E50 is the residue to look at first on this target. It sits in a loop just past the end of a helix, with E47 and E49 close behind it, so this edge of the site is strongly acidic. The target is a putative pterin-4-alpha-carbinolamine dehydratase from Vulcanisaeta, and the binder is an antibody Fv. Everything below, structures and outcomes alike, was computed; nothing was measured in an assay.

Target sequence: MPLTREEVIKSLPQGWRLEGNYIVRELEFKEFMDCINFINELAQIAEAEEHHPDMIITWKHLTLRLTTHDEGGITQLDIEMARKINELISRWQGKIQSQK

Starting design, heavy chain then light chain: VH: EVQLVESGGGLVQPGGSLRLSCAASGFTSSYRMVHWVRQSPGKGLEWVARIKEKSEYTRYADSVKGRFTISADTSKNTAYLQMNSLRAEDTAIYYCSRNNRNSLTLFQYWGQGTLVTVSS VL: DIQMTQSPILLSASVGDRVTITCRASQDILSEVAWYQQRTNGSPRLLIYSASSLQSGVPSRFSGSRSGTDFTLTISSLQPEDIADYYCQQYYTVLFTFGAGTKVEIK

Here is the predicted structure of the unmutated complex.
């Protein structure tokens, strides 16, 4: 069920990178509360889909990491969730630093 | 071919109980999510409950919380809806809906439905 | 709760017509909308997901689009087998909600 490394690389959404058994996206927000508010909206989506990224916050920097734990690797669910997160990111562009 | 077959509907008095079953066949992989959705005589669609197969995480609509219990038996490829303390407003056609393990689409496959009538 | 306001309630059209059904969400829900067809005595069938993605096996005359909180299902050339009820549904939150439905008939 997990995708091969080649399959992940071919399907990787814009802005995400492969790191071991995870696909990873990093964001920096203009303000800390913008980051928190983004996380709250992301949480709604993750709950509706029953598929949750790791969310690591350092002040206004957010690291998102996706894997499918019960499959032991990256699956199509992770790729699809990453695309959905990218859609959310596009709505938050005014609150995100344009660097990196 | 994917098939979902609901069973267990019928006529029941208020305060009674029924157990619905949803048997699945023809899936190329195990399901990820199972939902129950009901449609009342006025053709209103209402989501009722869901379960994620592997985690046993469940969610319920406020209208049924505490009265209905969703469960799954993966060895039989079957999901259940235990309905207790039934009320007249629970009268509906009950559908199960499933999605494949590889899909986030929530209501991808639907069964034919089973009628539950709650009446004195 | 997120309300999905669907219009029209009834749509009469001729075979070959372009048919448009609209749902308006009560808040921003990104593209988390699906469209279903339900023929008389049938079960709902998924047509469109993620606002504009066509489900496998659905004829290409069906399409979906989004403008802000307005979502549209379009049938480019209505066929007799398209007589059915159509429903939109949001899945942005765990409390999934459906539009009230649109009955499409041939005049």
């Amino acid at each position: 069920m997990p995708l091969t490394r080649e399959e992940v690389i071919k399907s990787l959404p814009q802005g995400w990178r492969l790191e071991g058994n995870y696909i990873v996206r990093e964001l920096e927000f203009k303000e800390f509360m913008d980051c928190i508010n983004f996380i709250n909206e992301l949480a709604q989506i993750a709950e509706a889909e029953e598929h949750h990224p790791d969310m690591i916050i350092t002040w206004k920097h957010l690291t998102l990491r996706l894997t499918t734990h019960d499959e032991g690797g990256i699956t199509q669910l992770d790729i699809e969730m990453a695309r959905k997160i990218n859609e959310l990111i596009s709505r938050w562009q005014g609150k995100i630093q344009s660097q990196k | 071919e994917v098939q979902l077959v609901e069973s267990g509907g019928g006529l029941v008095q208020p305060g009674g109980s029924l157990r619905l079953s949803c048997a699945a066949s023809g899936f190329t992989s195990s399901y990820r999510m199972v939902h129950w959705v009901r449609q009342s005589p006025g053709k209103g669609l209402e989501w009722v409950a869901r379960i994620k197969e592997k985690s046993e995480y469940t969610r319920y609509a406020d209208s049924v919380k505490g009265r209905f219990t969703i469960s799954a038996d993966t060895s039989k490829n079957t999901a259940y809806l235990q309905m207790n303390s039934l009320r007249a407003e629970d009268t509906a056609i009950y559908y199960c809906s499933r999605n494949n393990r590889n899909s986030l689409t929530l209501f991808q496959y639907w069964g034919q439905g089973t009628l539950v009538t709650v009446s004195s | 709760d997120i309300q999905m306001t669907q219009s029209p309630i009834l749509l009469s059209a001729s075979v070959g017509d372009r048919v448009t059904i609209t749902c308006r969400a009560s808040q921003d829900i990104l593209s988390e909308v699906a469209w279903y067809q339900q023929r008389t005595n049938g079960s709902p069938r998924l047509l469109i997901y993620s606002a504009s993605s066509l489900q496998s096996g659905v004829p290409s005359r069906f399409s979906g689009s989004r403008s802000g909180t307005d979502f549209t299902l379009t049938i480019s050339s209505l066929q007799p087998e398209d007589i059915a009820d159509y429903y939109c549904q949001q899945y942005y939150t765990v409390l999934f909600t459906f539009g009230a439905g649109t009955k499409v008939e041939i005049k």

Numbering simply runs along each chain as shown, not by an antibody scheme. In the starting model, heavy R50 and R59 formed salt bridges with target E50, and R59 also reached E47. Heavy R101 paired with target D70 and E71. The light chain covered a second helix, where light L30 lay against target E87, L88 and R91. Each mutant below is compared with the parent sequence, meaning the best design up to that point.

## Heavy S103G with light S31A/Y91W

This triple edit was worth a look, because it was predicted to impair binding to the target, and by a wide margin. The parent sequence stayed. In the parent, light S31 (CDR-L1) hydrogen-bonded to target E87 through both its backbone and its side chain. Heavy S103 (CDR-H3) and light Y91 (CDR-L3) only grazed the target. The mutant had no reliable modelled pose, so its new contacts can't be read. Alanine's lack of a hydroxyl at light 31 may have contributed, but the three edits can't be separated.

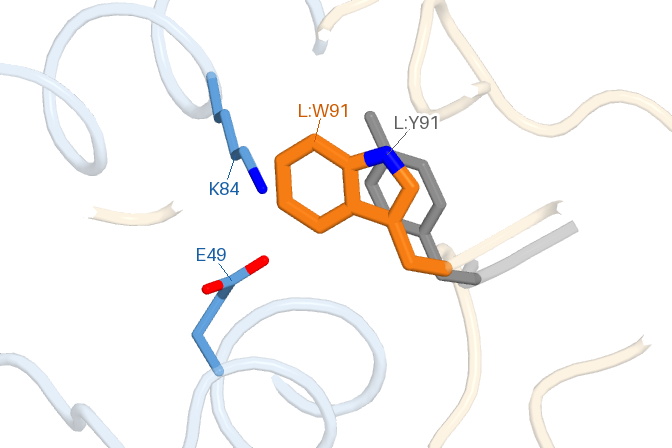
Light Y91W, with the old side chain in gray, the new one in orange, and target residues E49 and K84 in blue. The close-ups each come from a single predicted structure, whose polar contacts are dashed; the description keeps to bonds found in a majority of the models.

## Light L30V

The L30V variant of this binder was predicted to be a far weaker binder than the parent sequence, which was kept. Light L30 sits in CDR-L1, and its side chain lay against target E87, L88 and R91. With valine there, the model no longer gave a trustworthy pose. This was a single edit, so the predicted loss belongs to it. Valine is also greasy but shorter, so lost reach is a plausible reason.

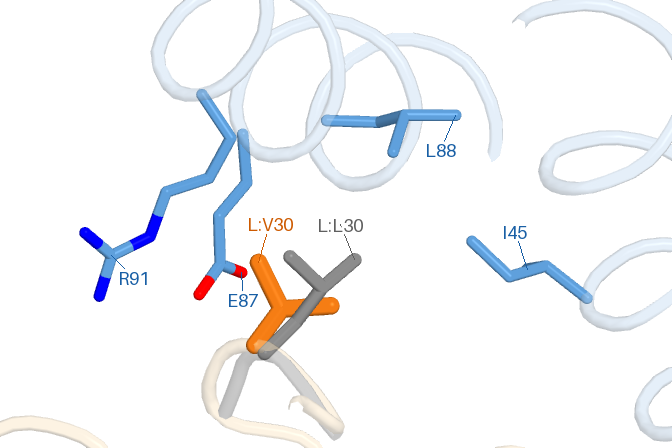
Light L30V laid onto the earlier design's pose, with target residues I45, E87, L88 and R91.

## Heavy R32L/R59F/S103L

Affinity annotation (heavy R32L/R59F/S103L): large predicted decline from the parent sequence, which carried on unchanged. Heavy R32 (CDR-H1) had used its side chain to hydrogen-bond to the backbone of target E49 and had rested on L77. Heavy R59 (CDR-H2) had bridged to E47 and E50, while S103 made only passing contact. The mutant's placement was too uncertain to interpret. Two positive charges were removed next to an acidic patch, which probably hurt, though the edits came as a set.

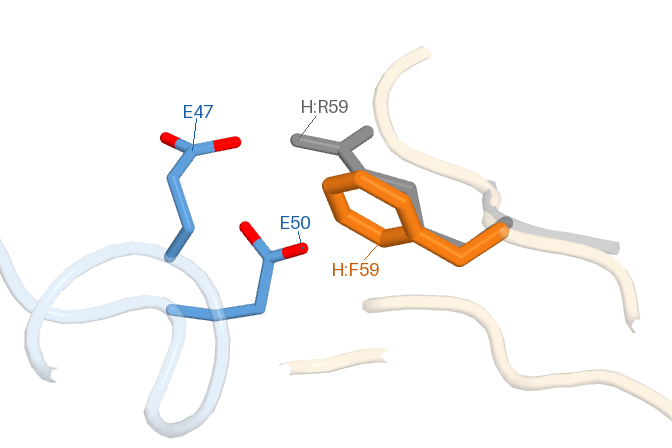
Heavy R59F laid onto the earlier design's pose, with target residues E47 and E50.

## Heavy R101E

The R101E variant was built from the parent sequence. Toward the target, it was predicted to be the stronger binder, and it became the new parent. That looks odd, since heavy R101 (CDR-H3) had salt bridges with target D70 and E71, and glutamate gives those up. In the new model, E101 instead lay along Q76 and shared a backbone-to-backbone hydrogen bond with L77. Nearby, heavy L104 also gained contact with E50. These contacts don't fully explain the gain, but the edit was alone, so the prediction is its own.

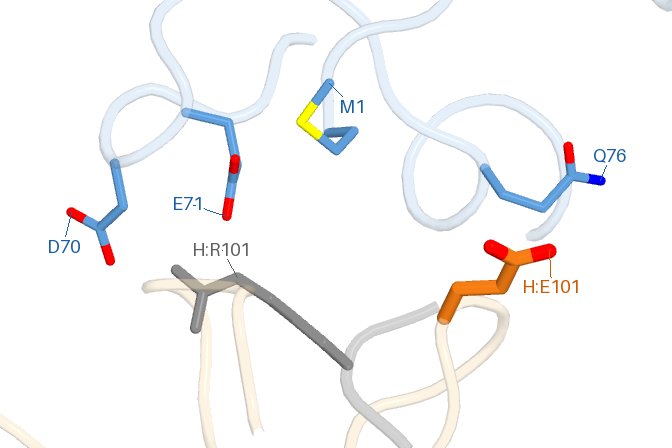
Heavy R101E, with target residues M1, D70, E71 and Q76.

## Heavy R50L/S103D with light S50D/Y91N

This four-part edit was worth a look, because it was predicted to impair binding to the target severely. It wasn't carried forward. Heavy R50 (CDR-H2) had hydrogen-bonded through its side chain to the backbone of target E47 and A48, and had a salt bridge with E50. Heavy S103 now hydrogen-bonded to E49, while light S50 (CDR-L2) and light Y91 sat at the fringe. No dependable pose came out for the mutant. Swapping a positive charge for leucine and adding two acids suits an acidic surface poorly, a likely but unproven cause.

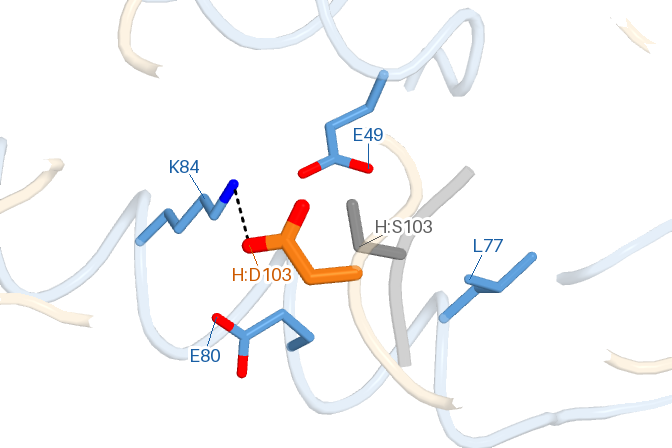
Heavy S103D, with target residues E49, L77, E80 and K84.

## Heavy Y31G/N102T with light E32Q/Y91S

This variant of the binder was predicted to be about the same as the parent sequence in binding, so the parent stayed. Glycine at heavy 31 (CDR-H1) gave up tyrosine's contact with target E71 and L77. Heavy T102 still rested on E80 but not on Q76. Light Q32 (CDR-L1) kept its contact with K84, losing both the salt bridge there and the repulsion from E87. Light S91 just brushed A48. Gains and losses may have cancelled, but the set can't show which.

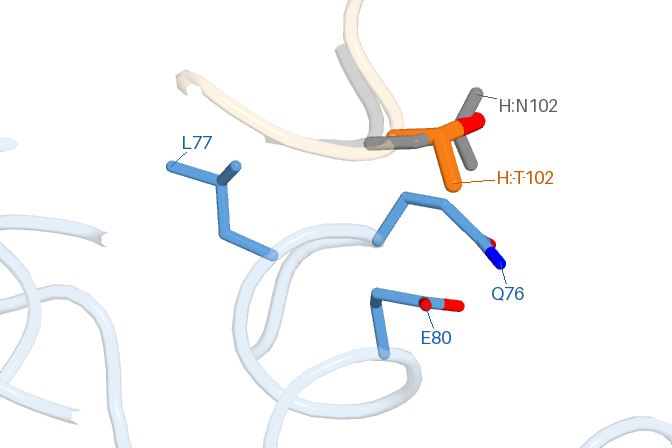
Heavy N102T, with target residues Q76, L77 and E80.

## Heavy Y31G/T105S/Q108A

Affinity annotation (heavy Y31G/T105S/Q108A): predicted improvement over the parent sequence, and all three edits were carried forward. Heavy G31 again had no lasting contact. Heavy S105 (CDR-H3) kept threonine's hydrogen bond to target E49 and added one to the backbone of A48. Heavy 108, also in CDR-H3, touched nothing before or after. The extra bond at 105 is a reasonable explanation, since serine is smaller and keeps the hydroxyl, but no single edit was isolated.

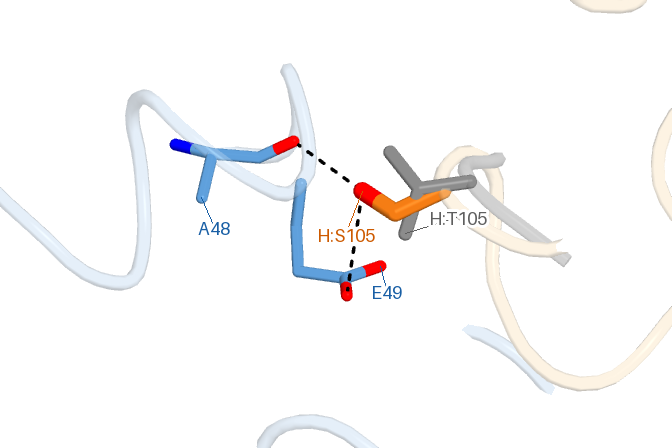
Heavy T105S, with target residues A48 and E49.

## Heavy R59M with light L30T/Y92W

This triple mutant was built from the parent sequence. Toward the target, it was predicted to be much the weaker binder, and it was dropped. Heavy R59 had been bridging to target E47, and light L30 had been leaning on E87. Light Y92 (CDR-L3) had hydrogen-bonded to E41 and covered I45. The model couldn't place the mutant with any certainty. Methionine has no charge to offer E47, and threonine is shorter than leucine, so either could have contributed.

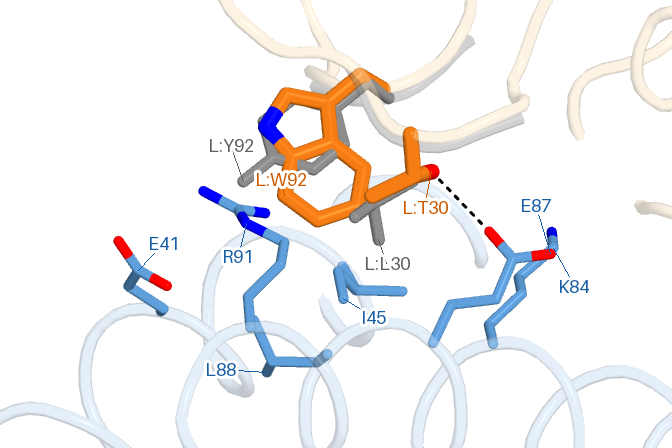
Light Y92W and L30T, with target residues E41, I45, K84, E87, L88 and R91.

## Heavy K52R/R59G/L104Y

This set of edits was worth a look, because it was predicted to impair binding to the target badly. The parent sequence remained. Two of the positions looked fine on paper: heavy R52 (CDR-H2) kept its hydrogen bond to the backbone of target E50 and added a salt bridge with D70, and heavy Y104 (CDR-H3) kept its contacts and added H51. Heavy G59, though, touched nothing, so the bridge to E47 was gone. Light Y92 also lost its bond to E41. The missing charge at 59 is the likeliest culprit, as an inference.

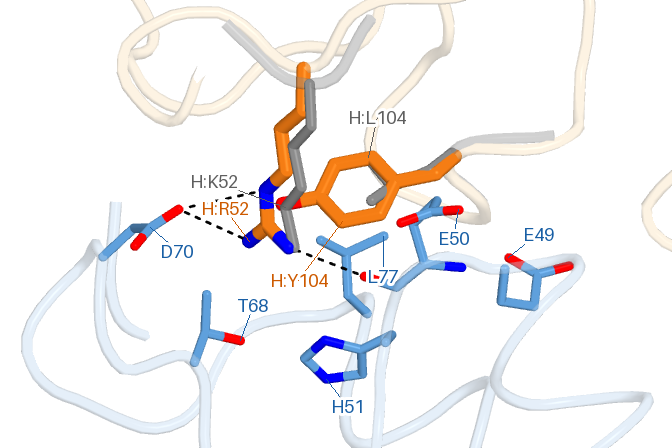
Heavy L104Y and K52R, with target residues E49, E50, H51, T68, D70 and L77.

## Heavy Y57T/L104R with light E32Q/S53R

This variant of the binder was predicted to be a stronger binder than the parent sequence, and all four edits were kept. Heavy R104 held on to the backbone bond to target E49 and added side-chain hydrogen bonds to H51 and the backbone of E50. Heavy T57 (CDR-H2) still rested on E50. Light Q32 shed a negative charge that had sat near E49 and E87, and light R53 (CDR-L2) gained a salt bridge with E80, despite R83 nearby. More positive charge against an acidic surface fits the result, but the credit is shared.

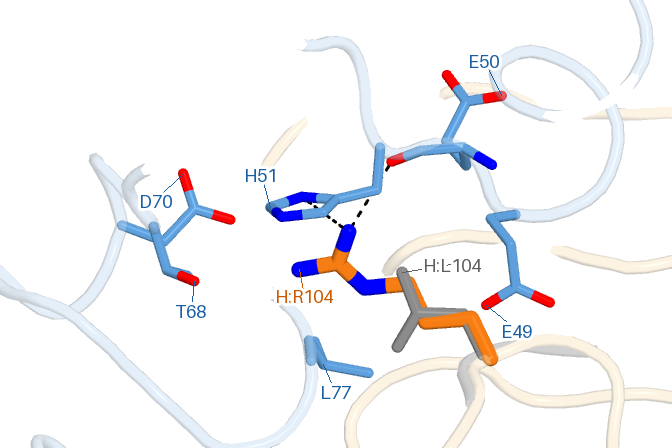
Heavy L104R, with target residues E49, E50, H51, T68, D70 and L77.

## Heavy S29G/R50N/S103N

Affinity annotation (heavy S29G/R50N/S103N): predicted decline from the parent sequence, so nothing was carried over. Heavy S29 (CDR-H1) lost its hydrogen bond to target E71. Heavy N50 made no steady contact, losing the bonds to E47 and A48 and the bridge to E50. Heavy R59 partly covered for it by reaching E50, and N103 still bonded to E49. Asparagine is shorter than arginine and uncharged, which probably mattered, though S29G may have added to the loss.

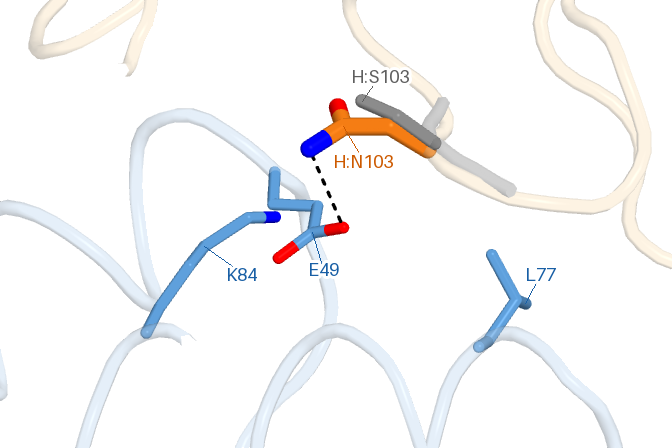
Heavy S103N, with target residues E49, L77 and K84.

## Light S31Y

The S31Y variant was built from the parent sequence. Toward the target, it was predicted to be the weaker binder, and the parent was retained. Light S31 had made two hydrogen bonds to target E87, one from its backbone and one from its side chain. Tyrosine lost both, bonding instead to the backbone of K84 and lying over K84 and E87. With only one edit, the predicted loss is its own. The larger side chain probably disturbed a close fit.

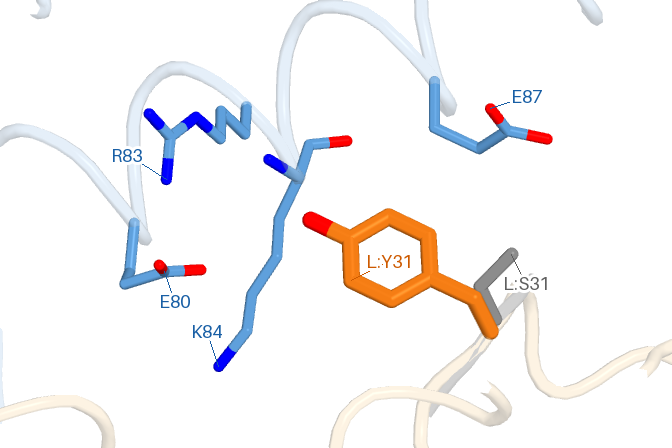
Light S31Y, with target residues E80, R83, K84 and E87.

## Heavy E101A/N102S/R104K with light Y91S

This combination was worth a look, because it was predicted to impair binding to the target. The parent sequence stood. Heavy A101 merely skimmed target Q76 and L77, without the backbone bond to L77. Heavy K104 kept most of arginine's contacts but not the hydrogen bond to H51. Heavy S102 still rested on E80, and light S91 barely met A48. The smaller side chain at 101 and the lost bond at 104 are both candidates, and the edits can't be told apart.

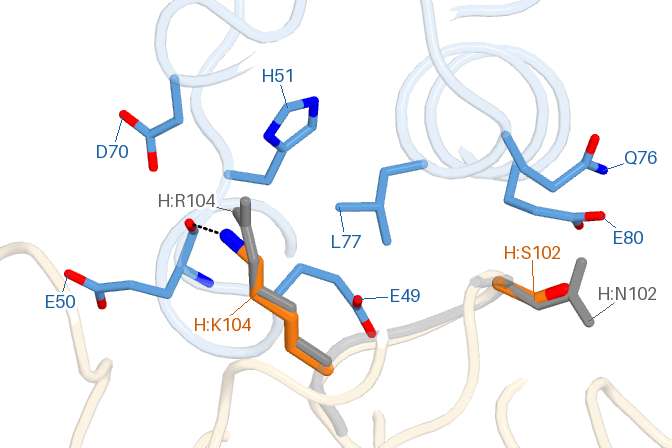
Heavy R104K and N102S, with target residues E49, E50, H51, D70, Q76, L77 and E80.

## Heavy E56S

The E56S variant of this binder was predicted to be about the same as the parent sequence in binding, and it wasn't adopted. Heavy 56 is in CDR-H2 but had no steady contact with the target, either as glutamate or as serine. That probably explains the flat result.

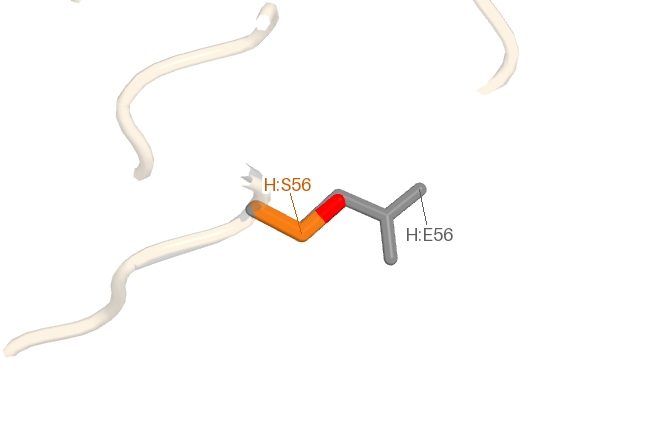
Heavy E56S, with no target residue close enough to be drawn.

## Light Y91S

Affinity annotation (light Y91S): no real predicted departure from the parent sequence, which was kept. Light Y91 had only skirted target A48, E49 and K84, and serine still touched A48 lightly. Heavy S105 lost its bond to the backbone of A48 in this model. An aromatic ring making so little contact probably had little to lose.

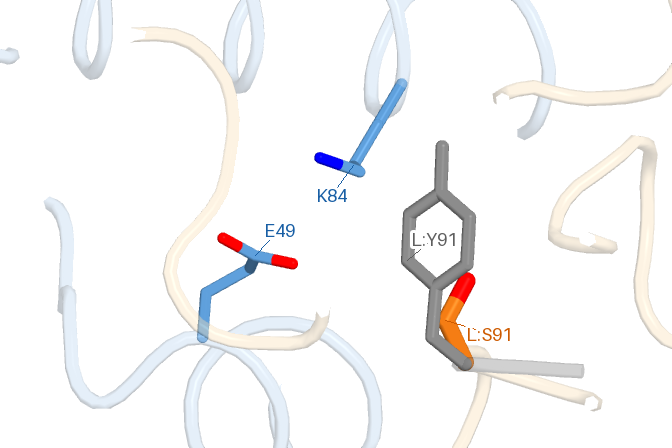
Light Y91S, with target residues E49 and K84.

## Heavy R50G/S103G with light Y92W

This triple mutant was built from the parent sequence. Toward the target, it was predicted to be the weaker binder, and it was set aside. Heavy G50 lost all of arginine's contacts, though heavy R59 picked up a bridge to target E50. Heavy G103 lost its hydrogen bond to E49. Light W92 lay over Q44 and I45 but no longer bonded to E41. Glycine offers no side chain to replace arginine's charge, a likely factor among three.

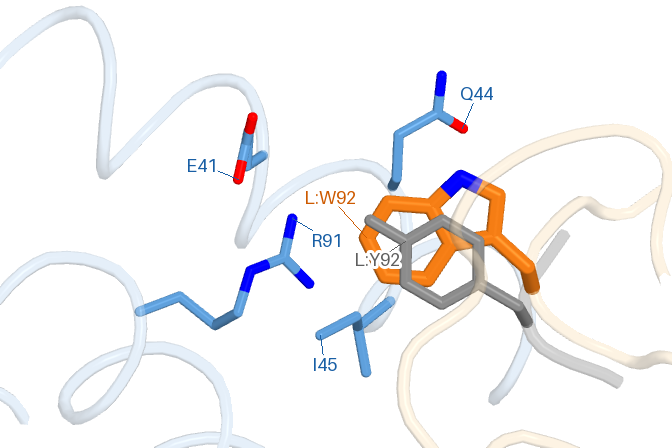
Light Y92W, with target residues E41, Q44, I45 and R91.

## Where it ended up

The best design was the parent sequence left standing after heavy Y57T/L104R with light E32Q/S53R. It also carries heavy R101E and heavy Y31G/T105S/Q108A. It was predicted to be far better than the starting design, with a confidently modelled interface.

Final design, heavy chain then light chain: VH: EVQLVESGGGLVQPGGSLRLSCAASGFTSSGRMVHWVRQSPGKGLEWVARIKEKSETTRYADSVKGRFTISADTSKNTAYLQMNSLRAEDTAIYYCSRNNENSRSLFAYWGQGTLVTVSS VL: DIQMTQSPILLSASVGDRVTITCRASQDILSQVAWYQQRTNGSPRLLIYSASRLQSGVPSRFSGSRSGTDFTLTISSLQPEDIADYYCQQYYTVLFTFGAGTKVEIK

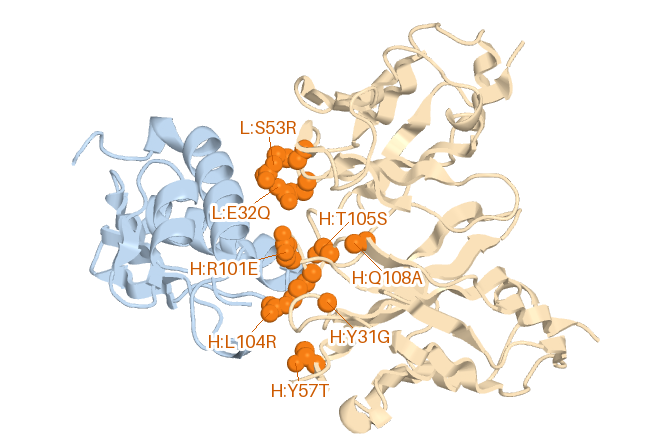
The whole final complex, with the target in pale blue, the binder in pale orange, and side chains that differ from the start as orange spheres.

## What this target wants from a binder

The predictions favor positive side chains against the acidic patch at target E47, E49 and E50. Arginine at heavy 50 and 59 is the safest choice: every uncharged replacement tried there came in a losing set, though never alone. Arginine at heavy 104 also looks good, reaching E50 and H51, but it arrived with other edits. Positive charge isn't a blanket rule, because heavy 101 was predicted to do better as glutamate than as arginine.

On the second helix, light 30 wants leucine's full length; valine alone was predicted to be much worse. Light 31 wants a small side chain with a hydroxyl to meet E87, since tyrosine alone was predicted to be worse and alanine lost as part of a set. Serine at heavy 103 and tyrosine at light 92 are best left alone, although their replacements were only tested in company. Light 91 tolerates serine, and heavy 56 has room to change. The things to avoid are removing arginines that face the acids, shortening light L30, and crowding light S31.